Engineer: How does a nanobody grip a surface where greasy side chains lie among acidic ones, so that covering the first risks burying the second? The target is a DUF3173 domain-containing protein from Flavobacteriales.

Target sequence: MKKTNTYEPIDREIVKQMSIDIQAYLVENNLERVKTKDLMPFLIEKGYFPHDRKKGYPLRQILNDLERSEELSLLPQASPEKLEVEREKDKSKKISTYWYFNPVK

Starting nanobody: QVQLQESGGGLVQAGGSLRLSCAGSGRTVSNNNVAWFRQAPGKEREFVSSINRSGSRTVYRDSVKGRFTIARDNAANAVYLQMNSLKPEDTAVYYCAASDNLLRLRYWGQGTQVTVSS

Folding the sequences together gives this model.
Amino acid sequence: MKKTNTYEPIDREIVKQMSIDIQAYLVENNLERVKTKDLMPFLIEKGYFPHDRKKGYPLRQILNDLERSEELSLLPQASPEKLEVEREKDKSKKISTYWYFNPVK
Amino acid sequence: QVQLQESGGGLVQAGGSLRLSCAGSGRTVSNNNVAWFRQAPGKEREFVSSINRSGSRTVYRDSVKGRFTIARDNAANAVYLQMNSLKPEDTAVYYCAASDNLLRLRYWGQGTQVTVSS
């Protein structure tokens, strides 16, 4: 079995395992409402990402892709918070997404 | 262009052991994190185990913890999966994959069959 597409798609089974690791990390350290940037050192240590950029951007890319494909349930610790932000230059409005991680009950 | 190749599969009775190898050309293994997956007929591929590039961290699916051990030998550019106390439920084709980002696997092996008879 060999991948032949031009993209390296997100591996759903790895995401499930990452969810287990994130859950254990949050519970063991009694953490709530953790930002993507603050998870990156842990995730890099586990081998999920090679390094961080832009304070959690690699994890935010994964989250945005999962949200777009309606697969956020694979990573139930993550919750988006959407805020409307007005651009200073032309006063147009855009939606910014902020991601927070909480242990699941 | 680099390649991965699994070896060590075969037929074994329940309770037995097998050792799978995942070897690569160049530095495909030594430069990357490695994960093992398996797929039985009619089932989705499932994660089995992974090891980070340095070998300092390993991950196992719950059903194989205590029975399977993943290890790497970067000088040999290889990763091994020692499978003990094998059960018929472990019957599958086993694949290794490598990437600097385990969430987006880049290199795949061809697979090696493991058959565990009751």

Analyst: It needs shape and charge to match together. Every structure and outcome here is computed, not measured. Numbering runs sequentially along each chain, without an antibody scheme.

Engineer: Is p.Arg104Gly, in the binder's CDR3, bad news for binding?

Analyst: Yes, predicted binding is far weaker. Arg104 forms a salt bridge with target Asp65, hydrogen-bonds to the backbone of target Glu8 and rests against Ile10. Glycine has no side chain to do this, and the model finds no reliable pose.

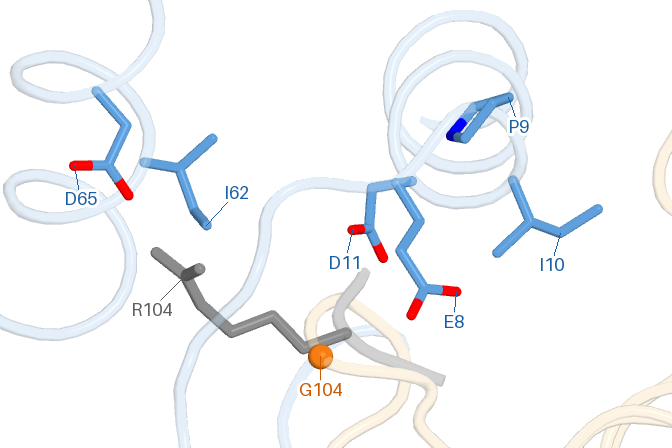
The p.Arg104Gly site near target Glu8, Ile10 and Asp65, with the old side chain gray, the new residue orange and target residues blue. Here and below, any dashes link polar atoms that lie close in one sampled model; the text follows the consensus of the predictions, so the two can differ.

Engineer: Would p.Asp100Glu, also in CDR3, bind more weakly than the starting design, or more strongly?

Analyst: More strongly, by prediction, so it becomes the working design. Asp100 lies against target Pro50, while the longer glutamate only grazes Gly47, Phe49 and Pro50. These contacts don't explain the gain.

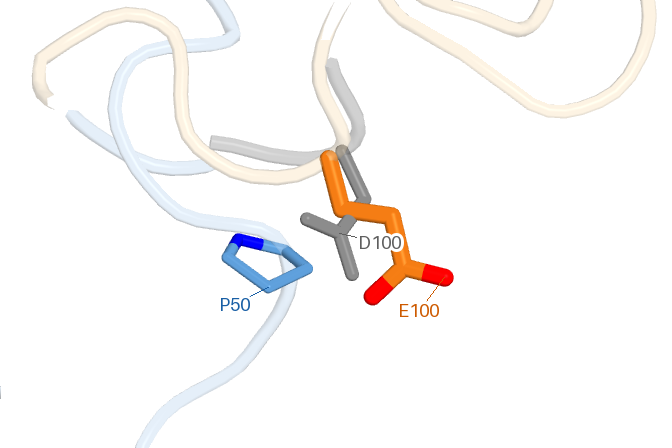
The p.Asp100Glu replacement beside target Pro50.

Engineer: Which way does binding move with p.Leu103Trp?

Analyst: Sharply downward in the prediction. CDR3's Leu103 nestles among target Ile14, Val15, Met18, Tyr48, Phe49 and Ile62, and makes a backbone hydrogen bond with Asp11. Tryptophan yields no trustworthy pose, perhaps because its double ring is too large for that hydrophobic pocket.

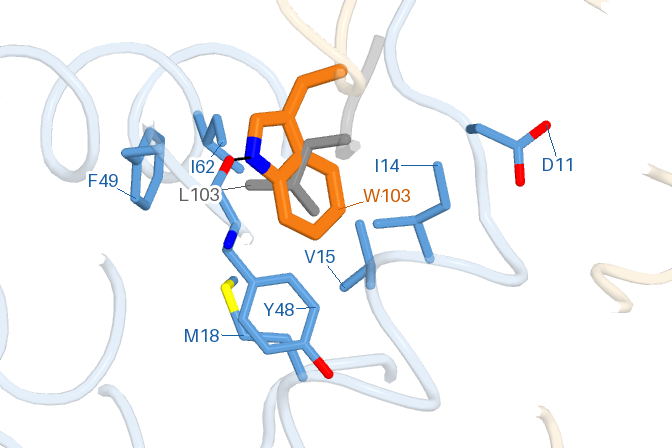
The p.Leu103Trp replacement among target Ile14, Met18, Phe49 and Ile62.

Engineer: True or false: compared with the working design, p.Leu103Lys changes binding very little.

Analyst: False; modelled binding deteriorates greatly, with no dependable pose. Lysine would put a charge where leucine meets nonpolar walls, and stripping water from that charge is probably costly.

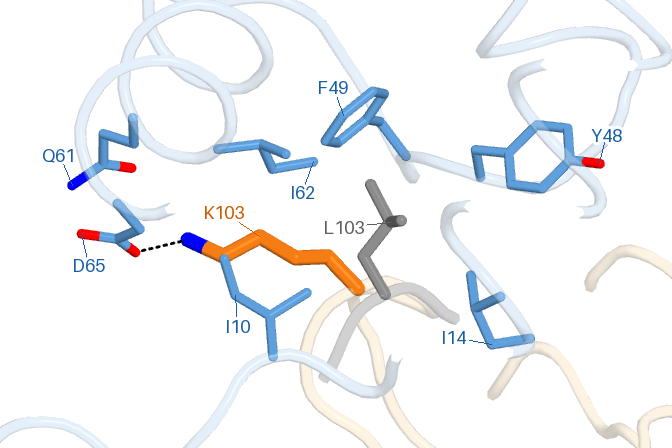
The p.Leu103Lys replacement near target Ile14, Phe49, Ile62 and Asp65.

Engineer: What's the verdict on p.Leu103Ser?

Analyst: Unfavourable, with much weaker predicted binding and again no settled pose. Small, polar serine would leave the pocket mostly empty, so simply avoiding bulk and charge seems insufficient.

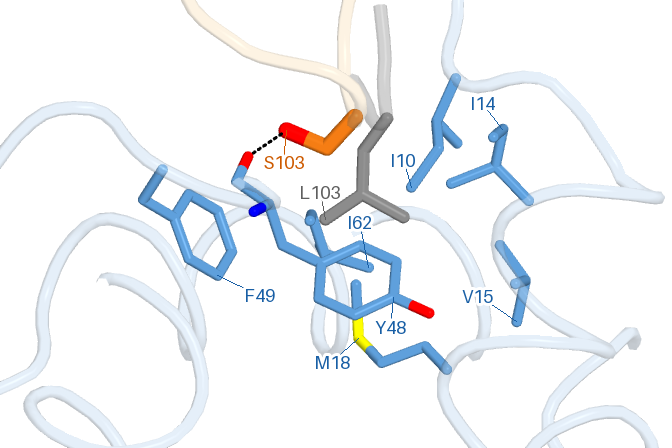
The p.Leu103Ser replacement near target Ile14, Val15, Met18 and Phe49.

Engineer: Might p.Leu102Gln/p.Leu103Phe be expected to bind more poorly?

Analyst: Yes, far poorer binding is expected. CDR3's Leu102 sits against target Gly47 and pairs its backbone with Tyr48. Making it polar while putting a rigid ring in the neighbouring pocket leaves no credible pose. Either replacement, or both, could be responsible.

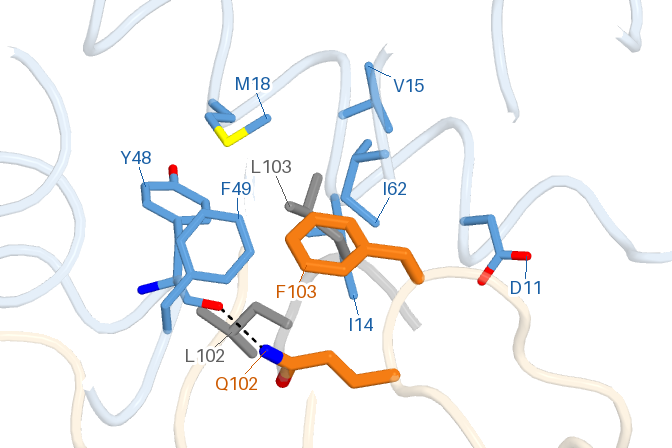
The p.Leu102Gln/p.Leu103Phe replacements near target Ile14, Tyr48 and Phe49.

Engineer: Does p.Asn31Asp/p.Asn101Ser spell bad news for binding?

Analyst: No, it's very good news in the prediction, and both enter the working design. CDR3's Asn101 only brushes target Tyr48, Phe49 and Pro50, whereas the shorter serine hydrogen-bonds to the Tyr48 backbone. Position 31, in CDR1, has no lasting contact either way. The gain comes despite framework Phe37 leaving target Glu13 and framework Glu44 losing a salt bridge with target Lys16. The new hydrogen bond is a plausible cause, but neither replacement is tested alone.

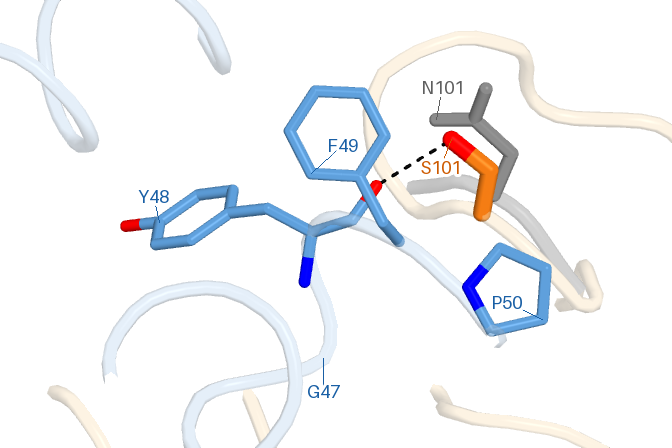
The p.Asn101Ser replacement beside target Tyr48, Phe49 and Pro50.

Engineer: Would p.Arg53Tyr/p.Arg106Gln bind more weakly than the working design, or more strongly?

Analyst: Much more weakly, the model suggests, and it cannot place the binder with confidence. CDR2's Arg53 hardly reaches target Pro50, while CDR3's Arg106 leans on target Glu8. Losing two positive charges may matter against an acidic site, but their effects can't be separated.

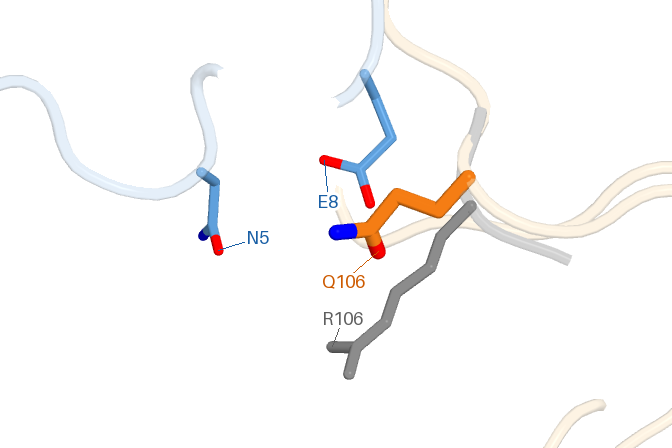
The p.Arg106Gln replacement near target Asn5 and Glu8, with the variant laid onto the earlier design's pose.

Engineer: In which direction does p.Arg104Tyr shift binding?

Analyst: Steeply downward, as computed. Tyrosine contacts target Tyr7, Ile10 and Ile62, but gives up the Asp65 salt bridge and the Glu8 hydrogen bond. Its neighbours loosen too: binder Leu103 and Leu105 lose their contacts with target Asp11, and binder Arg106 leaves target Glu8. Binder Arg57 also nears the like charge of target Lys46. Arginine's polar contacts may hold this stretch of CDR3 in place.

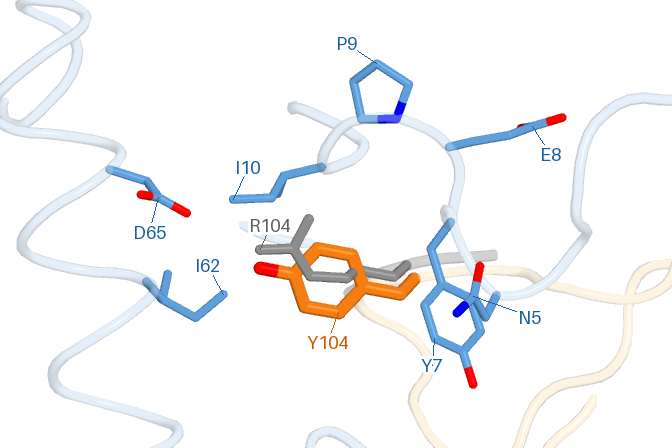
The p.Arg104Tyr replacement near target Tyr7, Ile10, Ile62 and Asp65.

Engineer: True or false: p.Thr58Ile, in CDR2, changes binding very little.

Analyst: False; predicted binding falls a long way. Thr58 just skims target Lys46, and isoleucine makes no persistent contact. Elsewhere the interface shifts: binder Phe37 leaves target Ile14 and binder Arg57 stops packing on target Glu45, though binder Ser56 gains a hydrogen bond to Glu45. These mixed changes don't clearly explain so large a loss.

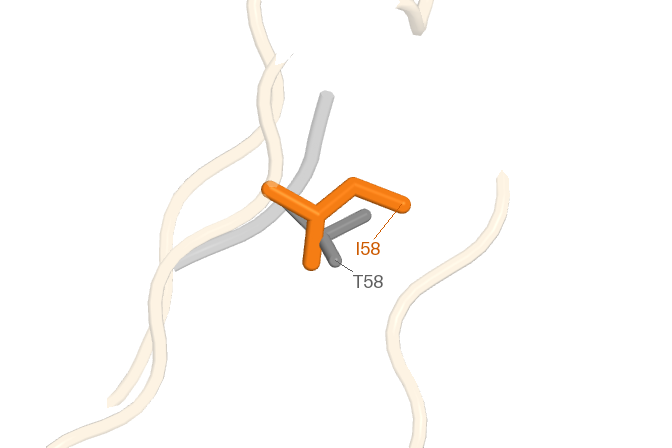
The p.Thr58Ile replacement, with the old binder laid onto the new pose and no target residue close enough to draw.

Engineer: What's the verdict on p.Arg57Gly, next door?

Analyst: Favourable: predicted binding improves, and the working design takes it up. Arg57 lies along target Glu45 and forms a salt bridge with it, while glycine scarcely touches it. However, binder Ser56 now hydrogen-bonds to Glu45, and binder Val59 meets target Lys46. Perhaps that salt bridge is worth little, and removing the long side chain lets CDR2 settle better.

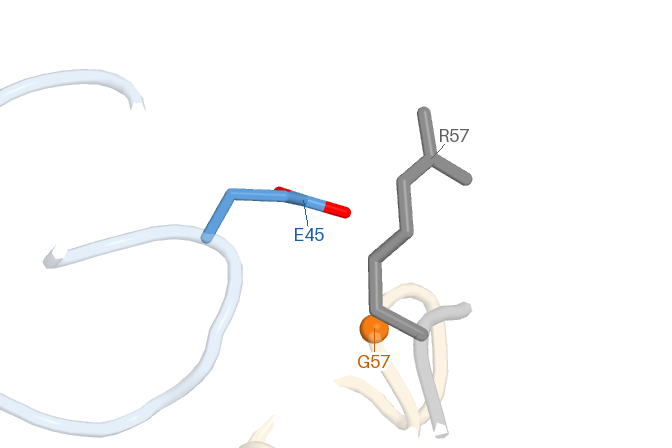
The p.Arg57Gly replacement beside target Glu45.

Engineer: Might p.Thr28Ser/p.Arg104Leu bind more poorly?

Analyst: Yes, poorer binding is expected. Leucine keeps the packing against target Glu8 and Ile10 but cannot make the hydrogen bond or the Asp65 salt bridge. Position 28, in CDR1, has no regular contact before or after. Losing arginine is the likelier cause, consistent with the glycine and tyrosine designs, though this pair doesn't isolate it.

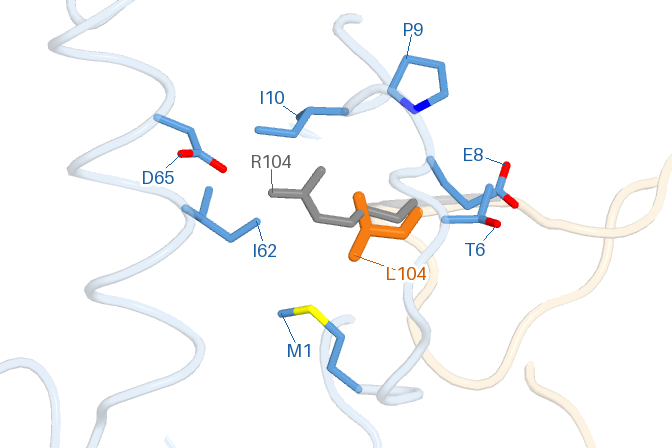
The p.Arg104Leu replacement near target Glu8, Ile10 and Asp65.

Engineer: Is p.Leu103Tyr bad news for binding?

Analyst: Yes, very bad news in the model. Tyrosine retains the backbone bond to target Asp11 and touches Phe49 and Ile62, but loses Ile14, Val15, Met18 and Tyr48. Binder Arg106 also leaves target Glu8, and a backbone bond gained between binder Leu102 and target Tyr48 doesn't compensate. A flat ring apparently fits this pocket less well than branched leucine.

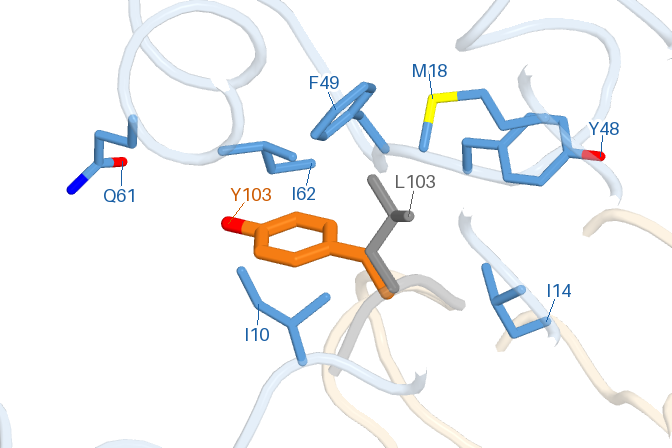
The p.Leu103Tyr replacement near target Ile14, Met18, Phe49 and Ile62.

Engineer: Would p.Leu102Pro weaken binding or strengthen it?

Analyst: Weaken it greatly, by prediction, with no convincing pose. Leu102 now rests on target Ile14 and Gly47 and shares a backbone hydrogen bond with Gly47. Proline lacks a backbone NH and restricts the loop's shape, so it could disrupt both bonding and packing.

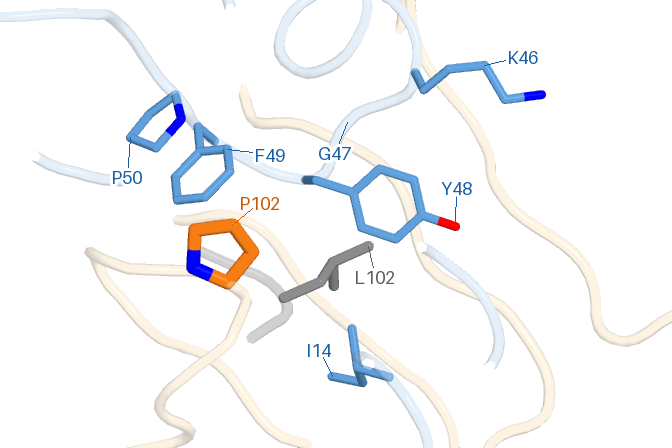
The p.Leu102Pro replacement near target Ile14, Gly47 and Tyr48.

Engineer: Which way does p.Asn52Asp, in CDR2, move binding?

Analyst: Neither way appreciably, as modelled, so Asn52 stays. Asparagine hydrogen-bonds to the backbone of target Glu45, while aspartate, lacking the amide donor, merely lies against that residue. Binder Ser56 also loses its bond to Glu45, but binder Thr58 gains a backbone hydrogen bond to target Lys46, which may offset the losses.

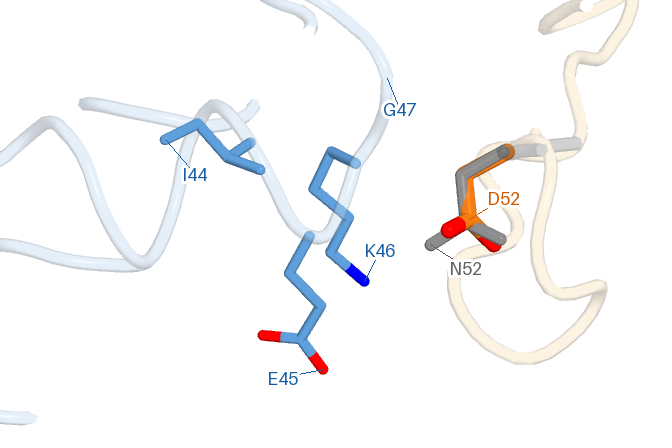
The p.Asn52Asp replacement near target Glu45 and Lys46.

Engineer: True or false: p.Ser99Tyr, in CDR3, changes binding very little.

Analyst: False; computed binding deteriorates severely, and no reliable pose emerges. Ser99 makes no sustained target contact, so lost contacts don't explain it. A bulky ring might distort the loop.

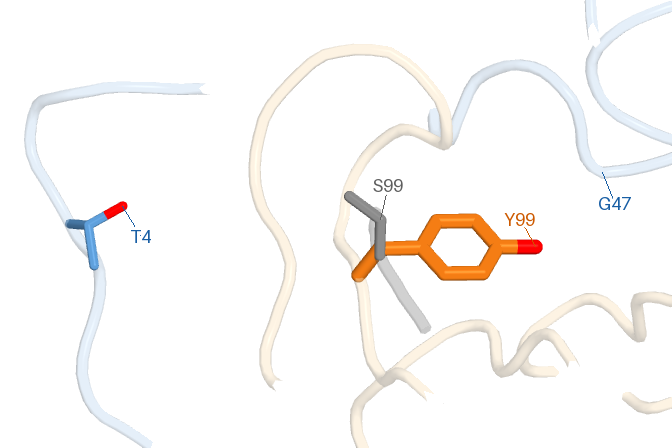
The p.Ser99Tyr replacement near target Thr4 and Gly47.

Engineer: Which design comes out best overall?

Analyst: The one carrying p.Asn31Asp/p.Arg57Gly/p.Asp100Glu/p.Asn101Ser. It is predicted to bind far better than the start, with a confidently modelled interface.

Its sequence: QVQLQESGGGLVQAGGSLRLSCAGSGRTVSDNNVAWFRQAPGKEREFVSSINRSGSGTVYRDSVKGRFTIARDNAANAVYLQMNSLKPEDTAVYYCAASESLLRLRYWGQGTQVTVSS

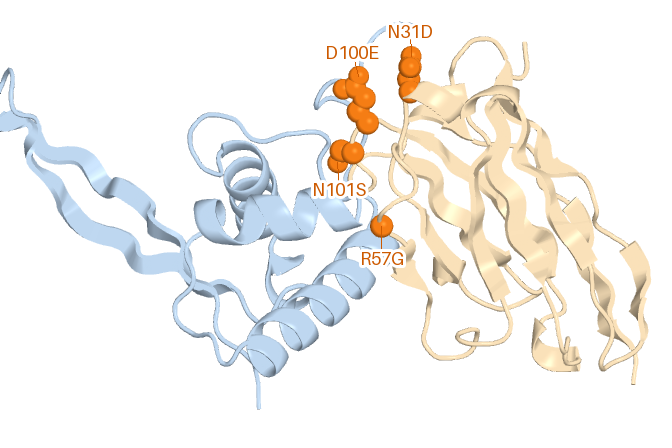
The final complex, with the target pale blue, the binder pale orange and side chains that differ from the start as orange spheres.

Engineer: So what does this target want from a binder?

Analyst: The predictions favour an interface carried by CDR3: leucine at 103 filling the hydrophobic pocket, arginine at 104 reaching target Asp65 and Glu8, and leucine at 102 with its backbone free to hydrogen-bond. Framework Phe37 and Phe47 help cover target Ile14. At the edges they favour glutamate at 100, glycine at 57, threonine over isoleucine at 58, and serine at 101, tested only alongside aspartate at 31. Position 52 accepts asparagine or aspartate.

They argue against aromatic, charged or small polar side chains at 103, losing the arginine at 104, proline at 102, tyrosine at 99, and replacing the arginines at 53 and 106 together.